Nanobody substitutions against a viral head-tail joining protein

The target was a viral head-tail joining protein, or possibly one domain of it. Its sequence: MSIFTDAQRKTTEKIQQYGGALRVVRTSPVDEVTGTGGVDTIVGSGKAIQTEYSTRAIDGDKIKVGDKRLLVEASVVLQEDDKVQFAGKIWTVKRIEELNLDGNTRIFAKVQVRA

The site lay mostly on beta strands, taking in Ala21, Arg23, Val25, the stretch from Gly38 to Val43, Gln85, Lys89 and Ile90, together with the loop residues Ala87 and Gly88.

The binder was a nanobody, numbered here sequentially rather than by an antibody scheme. Its starting sequence: QVQLQESGGGLVQAGESLRLSCAASGGTLSSYTVGWFRQAPGKEREFVASINWSTGKIYAMDFVKGRFTISRDNSKNTLYLQMNSLKPEDTAVYYCAAVRSRSPEFEAKDYDYWGQGTQVTVSS

Predicted structure:
């Protein structure tokens, strides 16, 4: 077991222990029967820990009041502009910074979200 | 207090369809998110789909895409789950659940009211 695989496991355990449920939500591309749009599909799930941006970091442009930073376990795949459900709200993913020290092993992601 | 009762379960062969019903009594569902969960043997109860009763907004798990359709009939105070192209892995007890919330809820622990469940068994 590499030190990076061990770090991924330990980090995932901590996020799962202290984190809340996160669900990845995507608008359904197809209406099979009724022709109605607007069904949102849960396409992924995992755990995340919520943190706050400091007042100094909030500039009203890139980081706005109310933005949250989520520490998301490695198993969850996200892209900018994906929607996530976390802490009883739907958030839009604004920026993703993945921690990947060896180029192969994703340890976790720091994710900026906005309601 | 809202009370929920499921019906429509049974034994079917793979590829067949079933429609589950959940009748609500003791109040209107207008302030509720109402949905379906299922529990296969030896597994935890998992979210299937939900509808915000007042807005009609639907959320569904990816595994139901193209096969299951959630709907409601406001005049009958009844939630439905149309299940097409059933597979043996859909075998589970299906539960109707409700919560007073405007936000979507996808975890069983977040729902306050539950029906008794109806068994769906899909044979190969």
């Amino acid at each position: 077991m590499s030190i990076f695989t061990d770090a991924q496991r330990k980090t995932t355990e901590k996020i799962q222990q202290y984190g809340g449920a996160l669900r990845v939500v995507r608008t359904s591309p197809v209406d099979e029967v009724t022709g109605t749009g607007g069904v949102d599909t849960i396409v992924g799930s995992g755990k995340a820990i919520q943190t706050e941006y400091s007042t100094r970091a909030i500039d009203g442009d890139k980081i706005k009041v109310g933005d949250k930073r989520l520490l998301v376990e490695a198993s969850v795949v996200l892209q900018e502009d994906d929607k996530v459900q976390f802490a009883g709200k739907i958030w839009t993913v604004k920026r993703i910074e993945e921690l990947n020290l060896d180029g192969n092993t994703r340890i976790f992601a720091k994710v900026q979200v906005r309601a | 207090q809202v009370q929920l009762q499921e019906s429509g379960g049974g034994l079917v062969q793979a590829g067949e369809s079933l429609r589950l019903s959940c009748a609500a009594s003791g109040g209107t569902l207008s302030s509720y998110t109402v949905g379906w969960f299922r529990q296969a043997p030896g597994k935890e109860r998992e979210f299937v789909a939900s509808i915000n009763w007042s807005t009609g907004k639907i959320y569904a798990m990816d595994f139901v895409k193209g096969r299951f359709t959630i709907s409601r009939d406001n005049s009958k105070n009844t939630l439905y789950l149309q299940m097409n192209s059933l597979k043996p892995e859909d075998t589970a007890v299906y539960y109707c659940a409700a919560v007073r919330s405007r936000s979507p809820e996808f975890e069983a622990k977040d729902y306050d009211y539950w029906g008794q469940g109806t068994q769906v068994t899909v044979s190969s």

All the structures and binding effects that follow were computed, and none was measured. At the outset, the nanobody's CDR2 and adjoining framework ran alongside target residues 38 to 43, while CDR3 reached across to the target's Arg23, Gln85, Gly88 and Ile90. Each mutant was made from, and compared with, the incumbent, meaning the best design up to then. All substitutions were in the nanobody.

1. Pro104Val/Phe106His/Glu107Met, all in CDR3, ranked far worse than the starting design. Pro104 had rested on the target's Ile90, Phe106 had lain against its Arg23, Ile42 and Gln85, and Glu107 had formed a salt bridge with that arginine. The mutant could not be placed reliably. A more polar ring and a lost charge pair were both plausible causes.

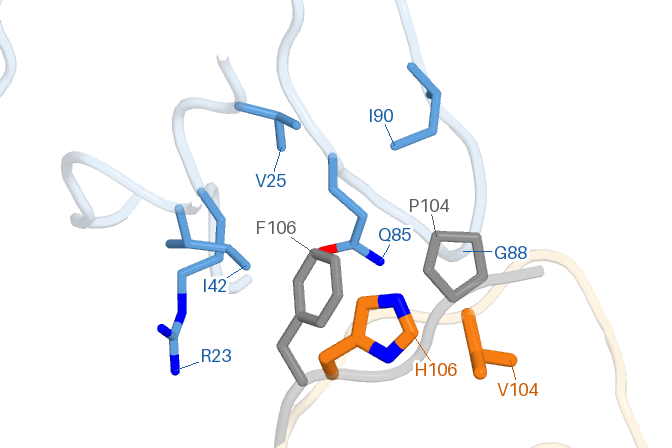
Phe106His and Pro104Val on the earlier design's pose near target Arg23, Ile42 and Ile90, with old side chains gray, new ones orange and target residues blue. The close-ups each come from a single predicted structure, whose polar contacts are dashed; the text goes by what most predictions agree on, which may be fewer bonds.

2. Ser103Arg/Pro104Ile/Phe106Leu was predicted to be very damaging, and no dependable binding mode emerged. Ser103 had hydrogen-bonded to the backbone of target Gly88, and arginine was much bulkier. Leucine kept position 106 hydrophobic but gave up the flat aromatic face. Any of these CDR3 changes could have been responsible.

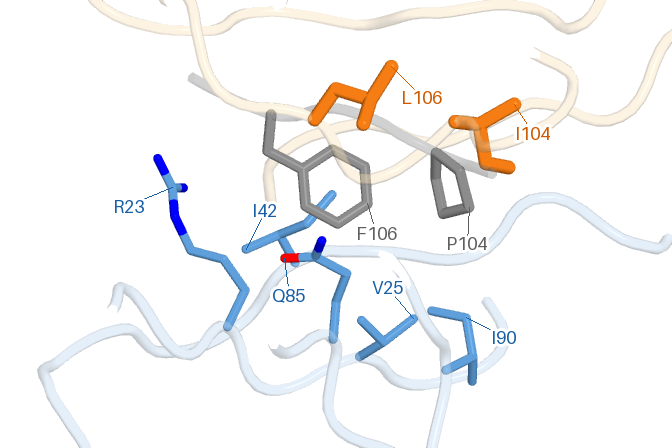
Phe106Leu and Pro104Ile on the earlier pose, with target Arg23, Ile42 and Ile90.

3. Lys57Arg/Tyr59Asp/Ser103Leu ranked far below the incumbent. In CDR2, Lys57 had paired with the target's Asp40, and Tyr59 had covered its Val25 and Asp40. Aspartate at 59 may have been repelled by that acid, and leucine at 103 lacked serine's hydroxyl, but the complex was too uncertain to tell.

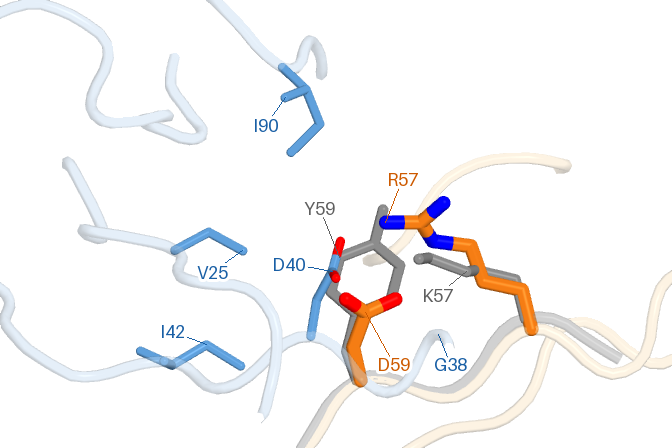
Lys57Arg and Tyr59Asp on the earlier pose, with target Val25, Gly38 and Asp40.

4. With Ile58Val/Phe106Ile/Glu107Pro, the ranking was much worse, and the nanobody found no trustworthy position. Ile58, in CDR2, had touched target Val39, and valine only shortened it. The CDR3 substitutions seemed likelier causes, since they removed both the ring and the negative charge beside target Arg23.

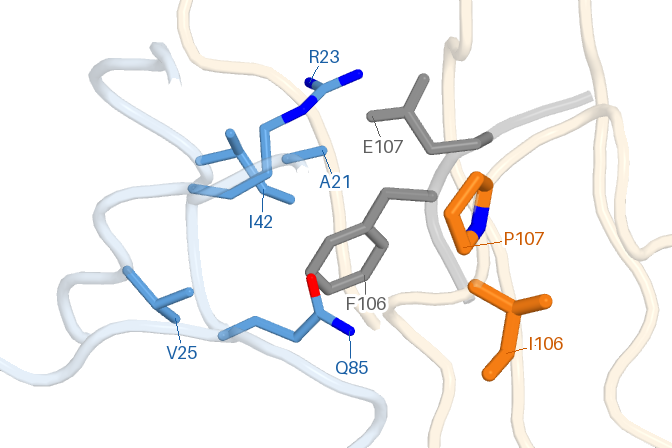
Phe106Ile and Glu107Pro on the earlier pose, with target Ala21, Arg23 and Ile42.

5. Lys57Phe/Tyr59Phe/Pro104Ile was predicted to be highly damaging. Phenylalanine at 57 could not form the salt bridge to target Asp40, while at 59 it kept the ring but dropped the hydroxyl. Without a credible model of the complex, neither effect could be separated from the CDR3 change.

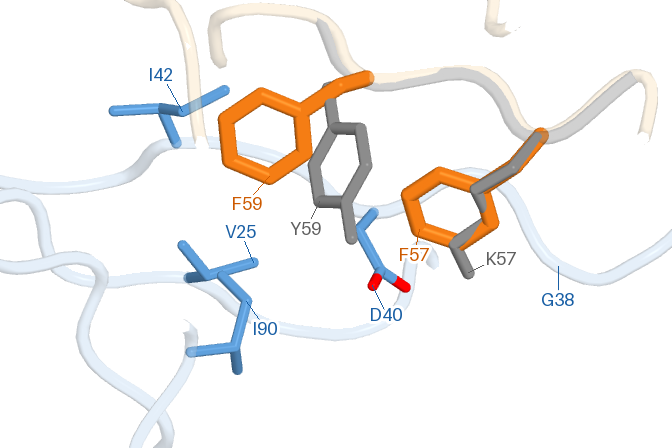
Tyr59Phe and Lys57Phe on the earlier pose, with target Val25, Gly38 and Asp40.

6. Ile58Lys ranked better and became the incumbent. Like isoleucine, the lysine leaned on target Val39, presumably through its hydrocarbon stem, and kept the main-chain hydrogen bonding to target Asp40. Neighbouring Lys57 lost its hydrogen bond to the backbone of target Gly38. The contacts did not explain the gain, although extra positive charge near an aspartate may have helped.

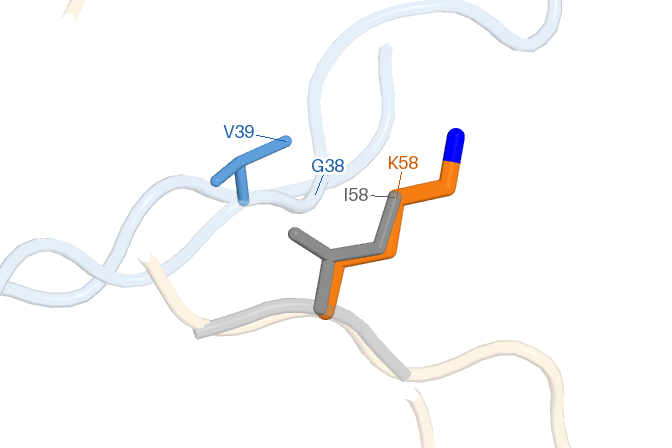
Ile58Lys beside target Gly38 and Val39.

7. Val34Ile/Lys58Ile/Ala108Glu, which included a reversal of that substitution, ranked far worse. Position 58 kept its contacts, and neither 34 in CDR1 nor 108 in CDR3 engaged the target consistently. Yet the backbone hydrogen bonds of Pro104 to target Gln85 and Phe106 to target Arg23 disappeared, as did Glu107's contact with target Ala21. This suggested an indirect shift of CDR3.

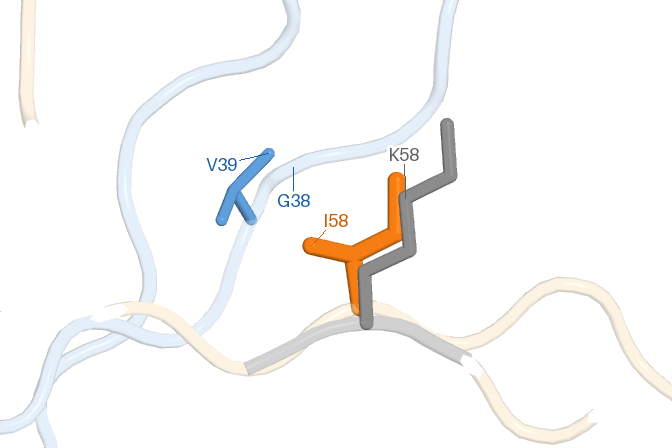
Lys58Ile beside target Gly38 and Val39.

8. Tyr59Arg/Pro104Asp/Phe106Ile was predicted to do severe damage and gave no convincing complex. Charged side chains replaced those that had met the target's hydrophobic Val25 and Ile90, probably a poor match, and the ring at 106 was lost too.

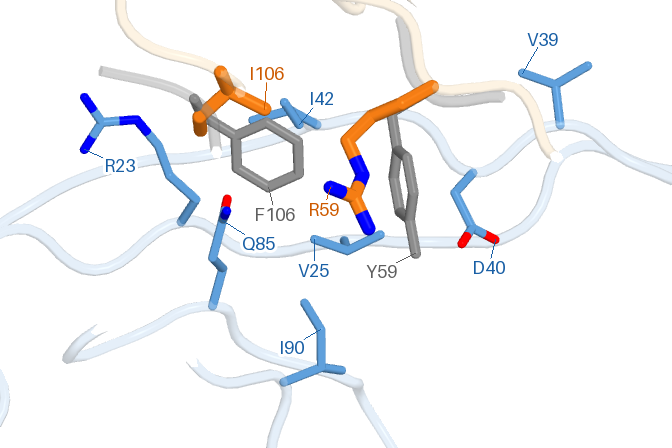
Phe106Ile and Tyr59Arg, with target Arg23, Val25, Asp40 and Ile42.

9. Glu105Arg, in CDR3, was predicted to be tolerated, ranking about level with the incumbent, which stayed. The glutamate had only grazed the target's Gln85 and Gly88. Arginine hydrogen-bonded to the backbone of that glycine, but Ser103 lost its own bond there, so the exchange apparently cancelled out.

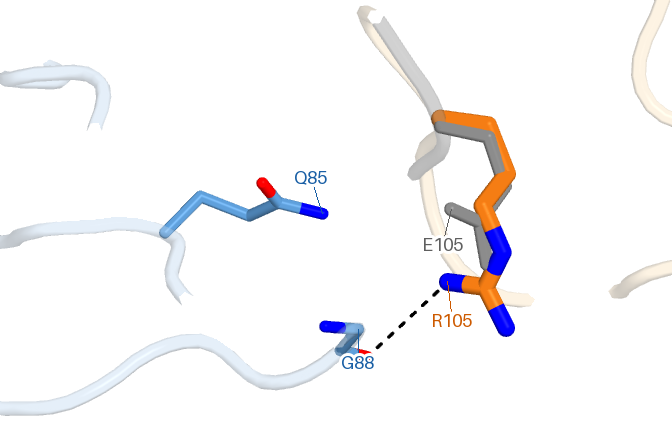
Glu105Arg beside target Gln85 and Gly88.

10. Ser103Arg, this time alone, ranked far worse. The arginine kept the hydrogen bond to target Gly88 and also lay against that residue and target Lys89. However, Phe106 lost its backbone bond to target Arg23, and Glu107 left target Ala21. A long, positive side chain beside a lysine may have pushed the loop out of place.

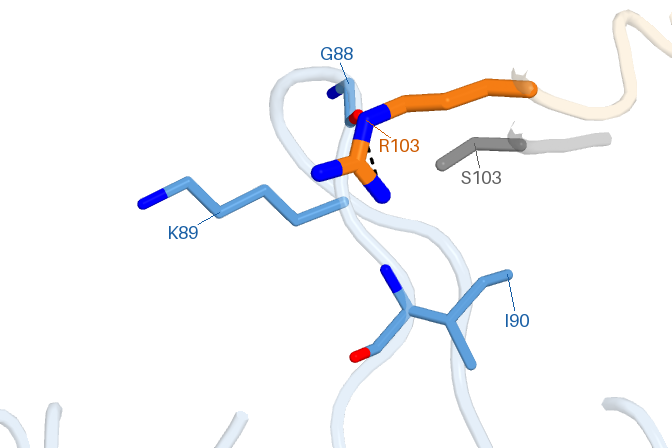
Ser103Arg beside target Gly88, Lys89 and Ile90.

11. For Lys57Pro/Pro104Val/Phe106Leu, the prediction was again very damaging, with the nanobody's placement unresolved. Proline removed the charge facing target Asp40 and may have strained the CDR2 backbone. Valine kept a hydrophobic partner for target Ile90, but leucine took away the ring beside target Arg23.

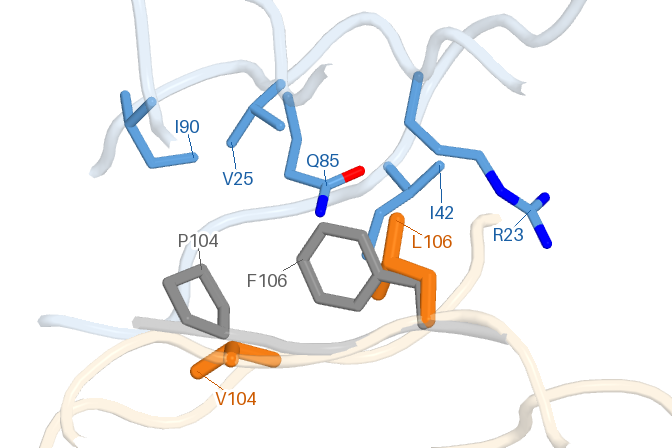
Phe106Leu and Pro104Val on the earlier pose, with target Arg23, Ile42 and Ile90.

12. Ser103Thr/Pro104Val/Lys109Tyr, all in CDR3, was predicted to be advantageous and took over as incumbent. Thr103 rested against target Gly88 instead of hydrogen-bonding to it, and Tyr109 brushed target Ala21, where lysine had made no lasting contact. Val104 kept proline's contacts with the target's Gln85 and Ile90 and added main-chain hydrogen bonding to its Gly88. Proline has no amide hydrogen to donate, so freeing that group offered a plausible explanation, though no substitution was isolated. Evidently valine here had not by itself doomed mutants 1 and 11.

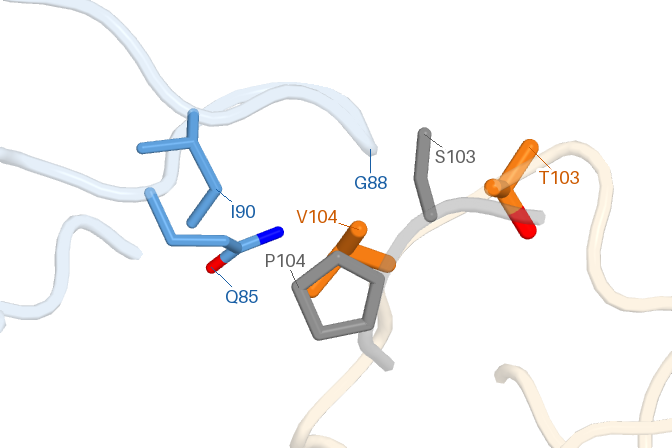
Pro104Val and Ser103Thr beside target Gln85, Gly88 and Ile90.

13. Tyr59Arg/Val104Asp/Phe106Val ranked far below the new incumbent and could not be modelled securely on the target. Much as in mutant 8, both aromatic rings were gone, and a carboxylate at the position facing target Ile90 would probably have been costly to bury.

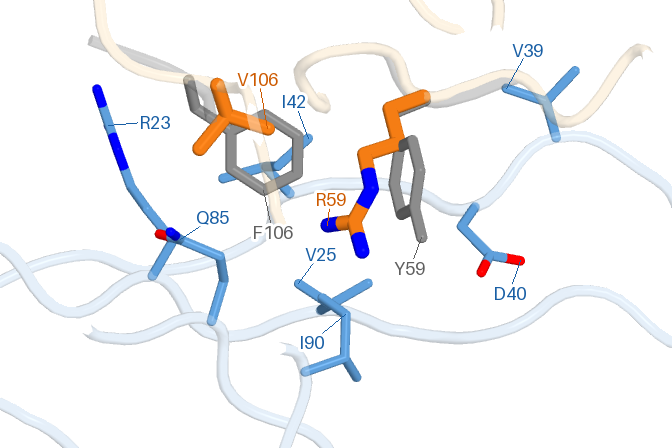
Tyr59Arg and Phe106Val on the earlier pose, with target Arg23, Val25 and Ile42.

14. Tyr59Phe/Phe106Tyr/Tyr109Phe was predicted to be very damaging. It only removed or added hydroxyls, yet the binding mode became uncertain. Perhaps the space among the target's Arg23, Ile42 and Gln85 could not accept one, or Tyr59 needed its own near target Asp40. The earlier contacts did not settle the matter.

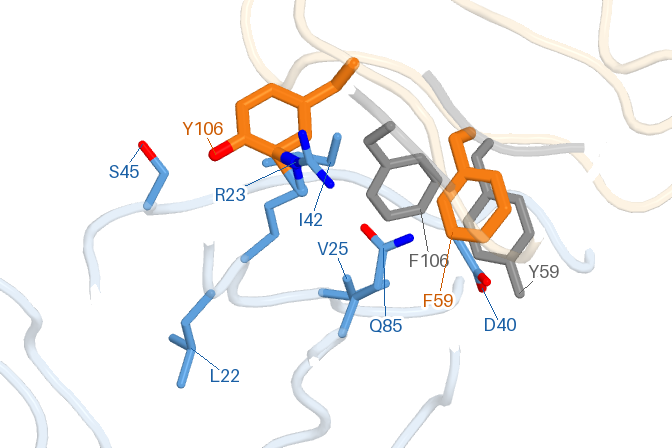
Phe106Tyr and Tyr59Phe, with target Arg23, Val25, Asp40 and Ile42.

15. Thr55Ser/Arg100Thr/Glu105Arg ranked better, and all three substitutions were carried forward. Positions 55 in CDR2 and 100 in CDR3 had no persistent target contact before or after. Arg105 settled against target Gly88, which glutamate had only skimmed, and Val104 gained packing with target Gln85. Since Glu105Arg alone had been neutral in an earlier background, the gain may have depended on the altered loop or on the accompanying substitutions.

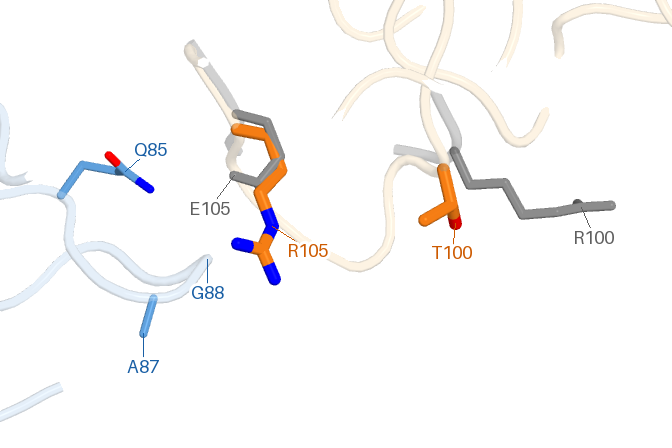
Glu105Arg and Arg100Thr, with target Gln85, Ala87 and Gly88.

16. Phe106Asn ranked far worse, and this lone substitution was enough to leave the complex ill-defined. A small polar amide presumably could not replace a broad ring spanning the target's Arg23, Ile42 and Gln85. That reading fitted the mutants carrying histidine, leucine, isoleucine or valine here, while the tyrosine mutant hinted that the exact shape mattered as well.

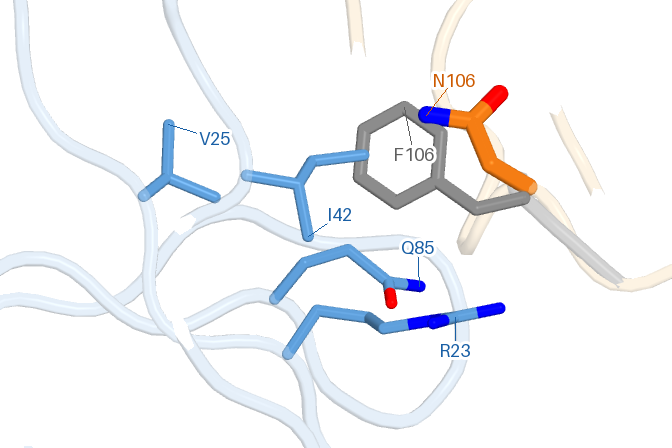
Phe106Asn on the earlier pose, with target Arg23, Val25, Ile42 and Gln85.

17. Tyr59Leu/Val104Phe/Phe106Asn was predicted to be severely damaging, again without a reliable pose. Leucine offered less cover for target Val25, and phenylalanine might have crowded target Ile90. Asn106 could account for the result alone, however, so little was learned about either.

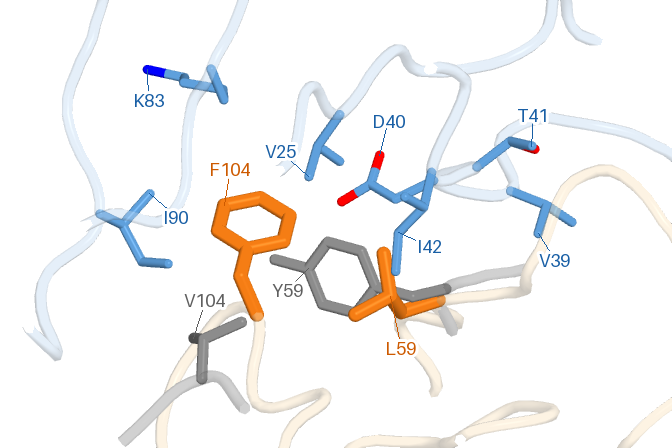
Val104Phe and Tyr59Leu, with target Val25, Asp40 and Ile90.

18. Lys57Ser/Val104Gly/Arg105Ala ranked much worse. Ser57 lost the salt bridge to target Asp40. Gly104 gave up valine's backbone hydrogen bonds and only glanced off the target's Gln85 and Ile90. Ala105 and Thr103 both left target Gly88, and Glu107 left target Ala21. Phe106 gained contact with the target's Val25 and Ile90, which evidently did not compensate.

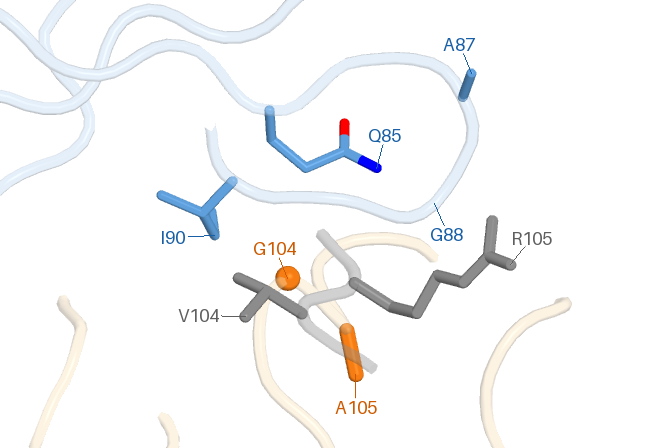
Val104Gly and Arg105Ala, with target Gln85, Gly88 and Ile90.

19. Val34Met/Val104Gly/Arg105Ala was likewise predicted to be very damaging. Met34, like valine, made no sustained target contact. The same CDR3 contacts were lost, although Phe106 reached target Val25 and regained its backbone bond to target Arg23. Since Lys57 was intact this time, the shared Val104Gly/Arg105Ala pair was the likely cause, perhaps by making the loop both smaller and floppier.

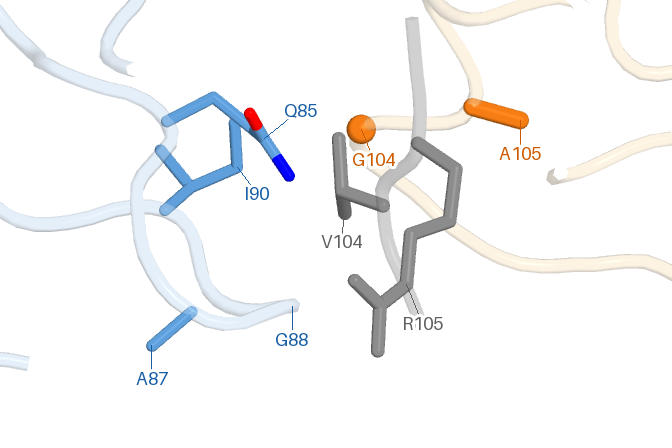
Val104Gly and Arg105Ala, with target Gln85, Ala87, Gly88 and Ile90.

The overall best was mutant 15, which carried Thr55Ser/Ile58Lys/Arg100Thr/Ser103Thr/Pro104Val/Glu105Arg/Lys109Tyr relative to the start. It ranked far better than the starting design, and its interface was predicted with confidence.

Its sequence: QVQLQESGGGLVQAGESLRLSCAASGGTLSSYTVGWFRQAPGKEREFVASINWSSGKKYAMDFVKGRFTISRDNSKNTLYLQMNSLKPEDTAVYYCAAVTSRTVRFEAYDYDYWGQGTQVTVSS

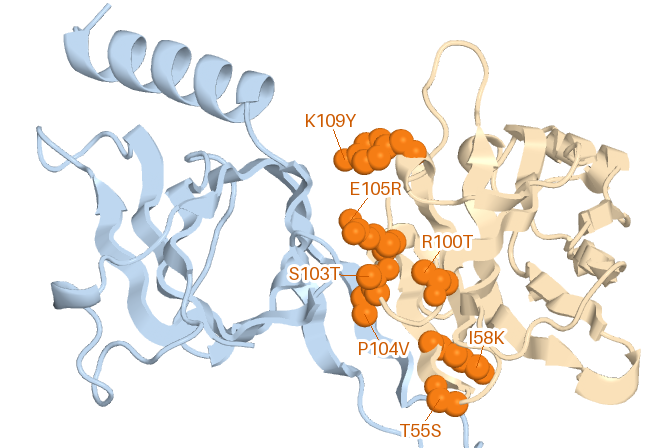
The whole final complex, with the target pale blue, the nanobody pale orange and side chains differing from the start as orange spheres.

What the predictions favored was a nanobody that held this target in two places. Along the target's strand from Val39 to Val43, the backbones of the nanobody's Lys58, Ala60 and Asp62 hydrogen-bonded to target Asp40 and Ile42, while its Phe47 and Met61 lay against that isoleucine. These framework residues were never varied. Lysine was preferred to isoleucine at 58. Lys57 paired with target Asp40 and Tyr59 covered target Val25, and both seemed worth keeping, though they were only changed in combination.

In CDR3, the clearest preference was for phenylalanine at 106, with an acid at 107 to meet target Arg23. The predictions also favored a small residue such as threonine at 103, a compact hydrophobic one with a free backbone amide at 104 and, in that setting, arginine at 105, all gathered around the target's Gln85, Gly88 and Ile90. They argued against replacing Phe106, putting arginine at 103 or trimming 104 and 105 together, and less directly against placing a charge at 59 or 104.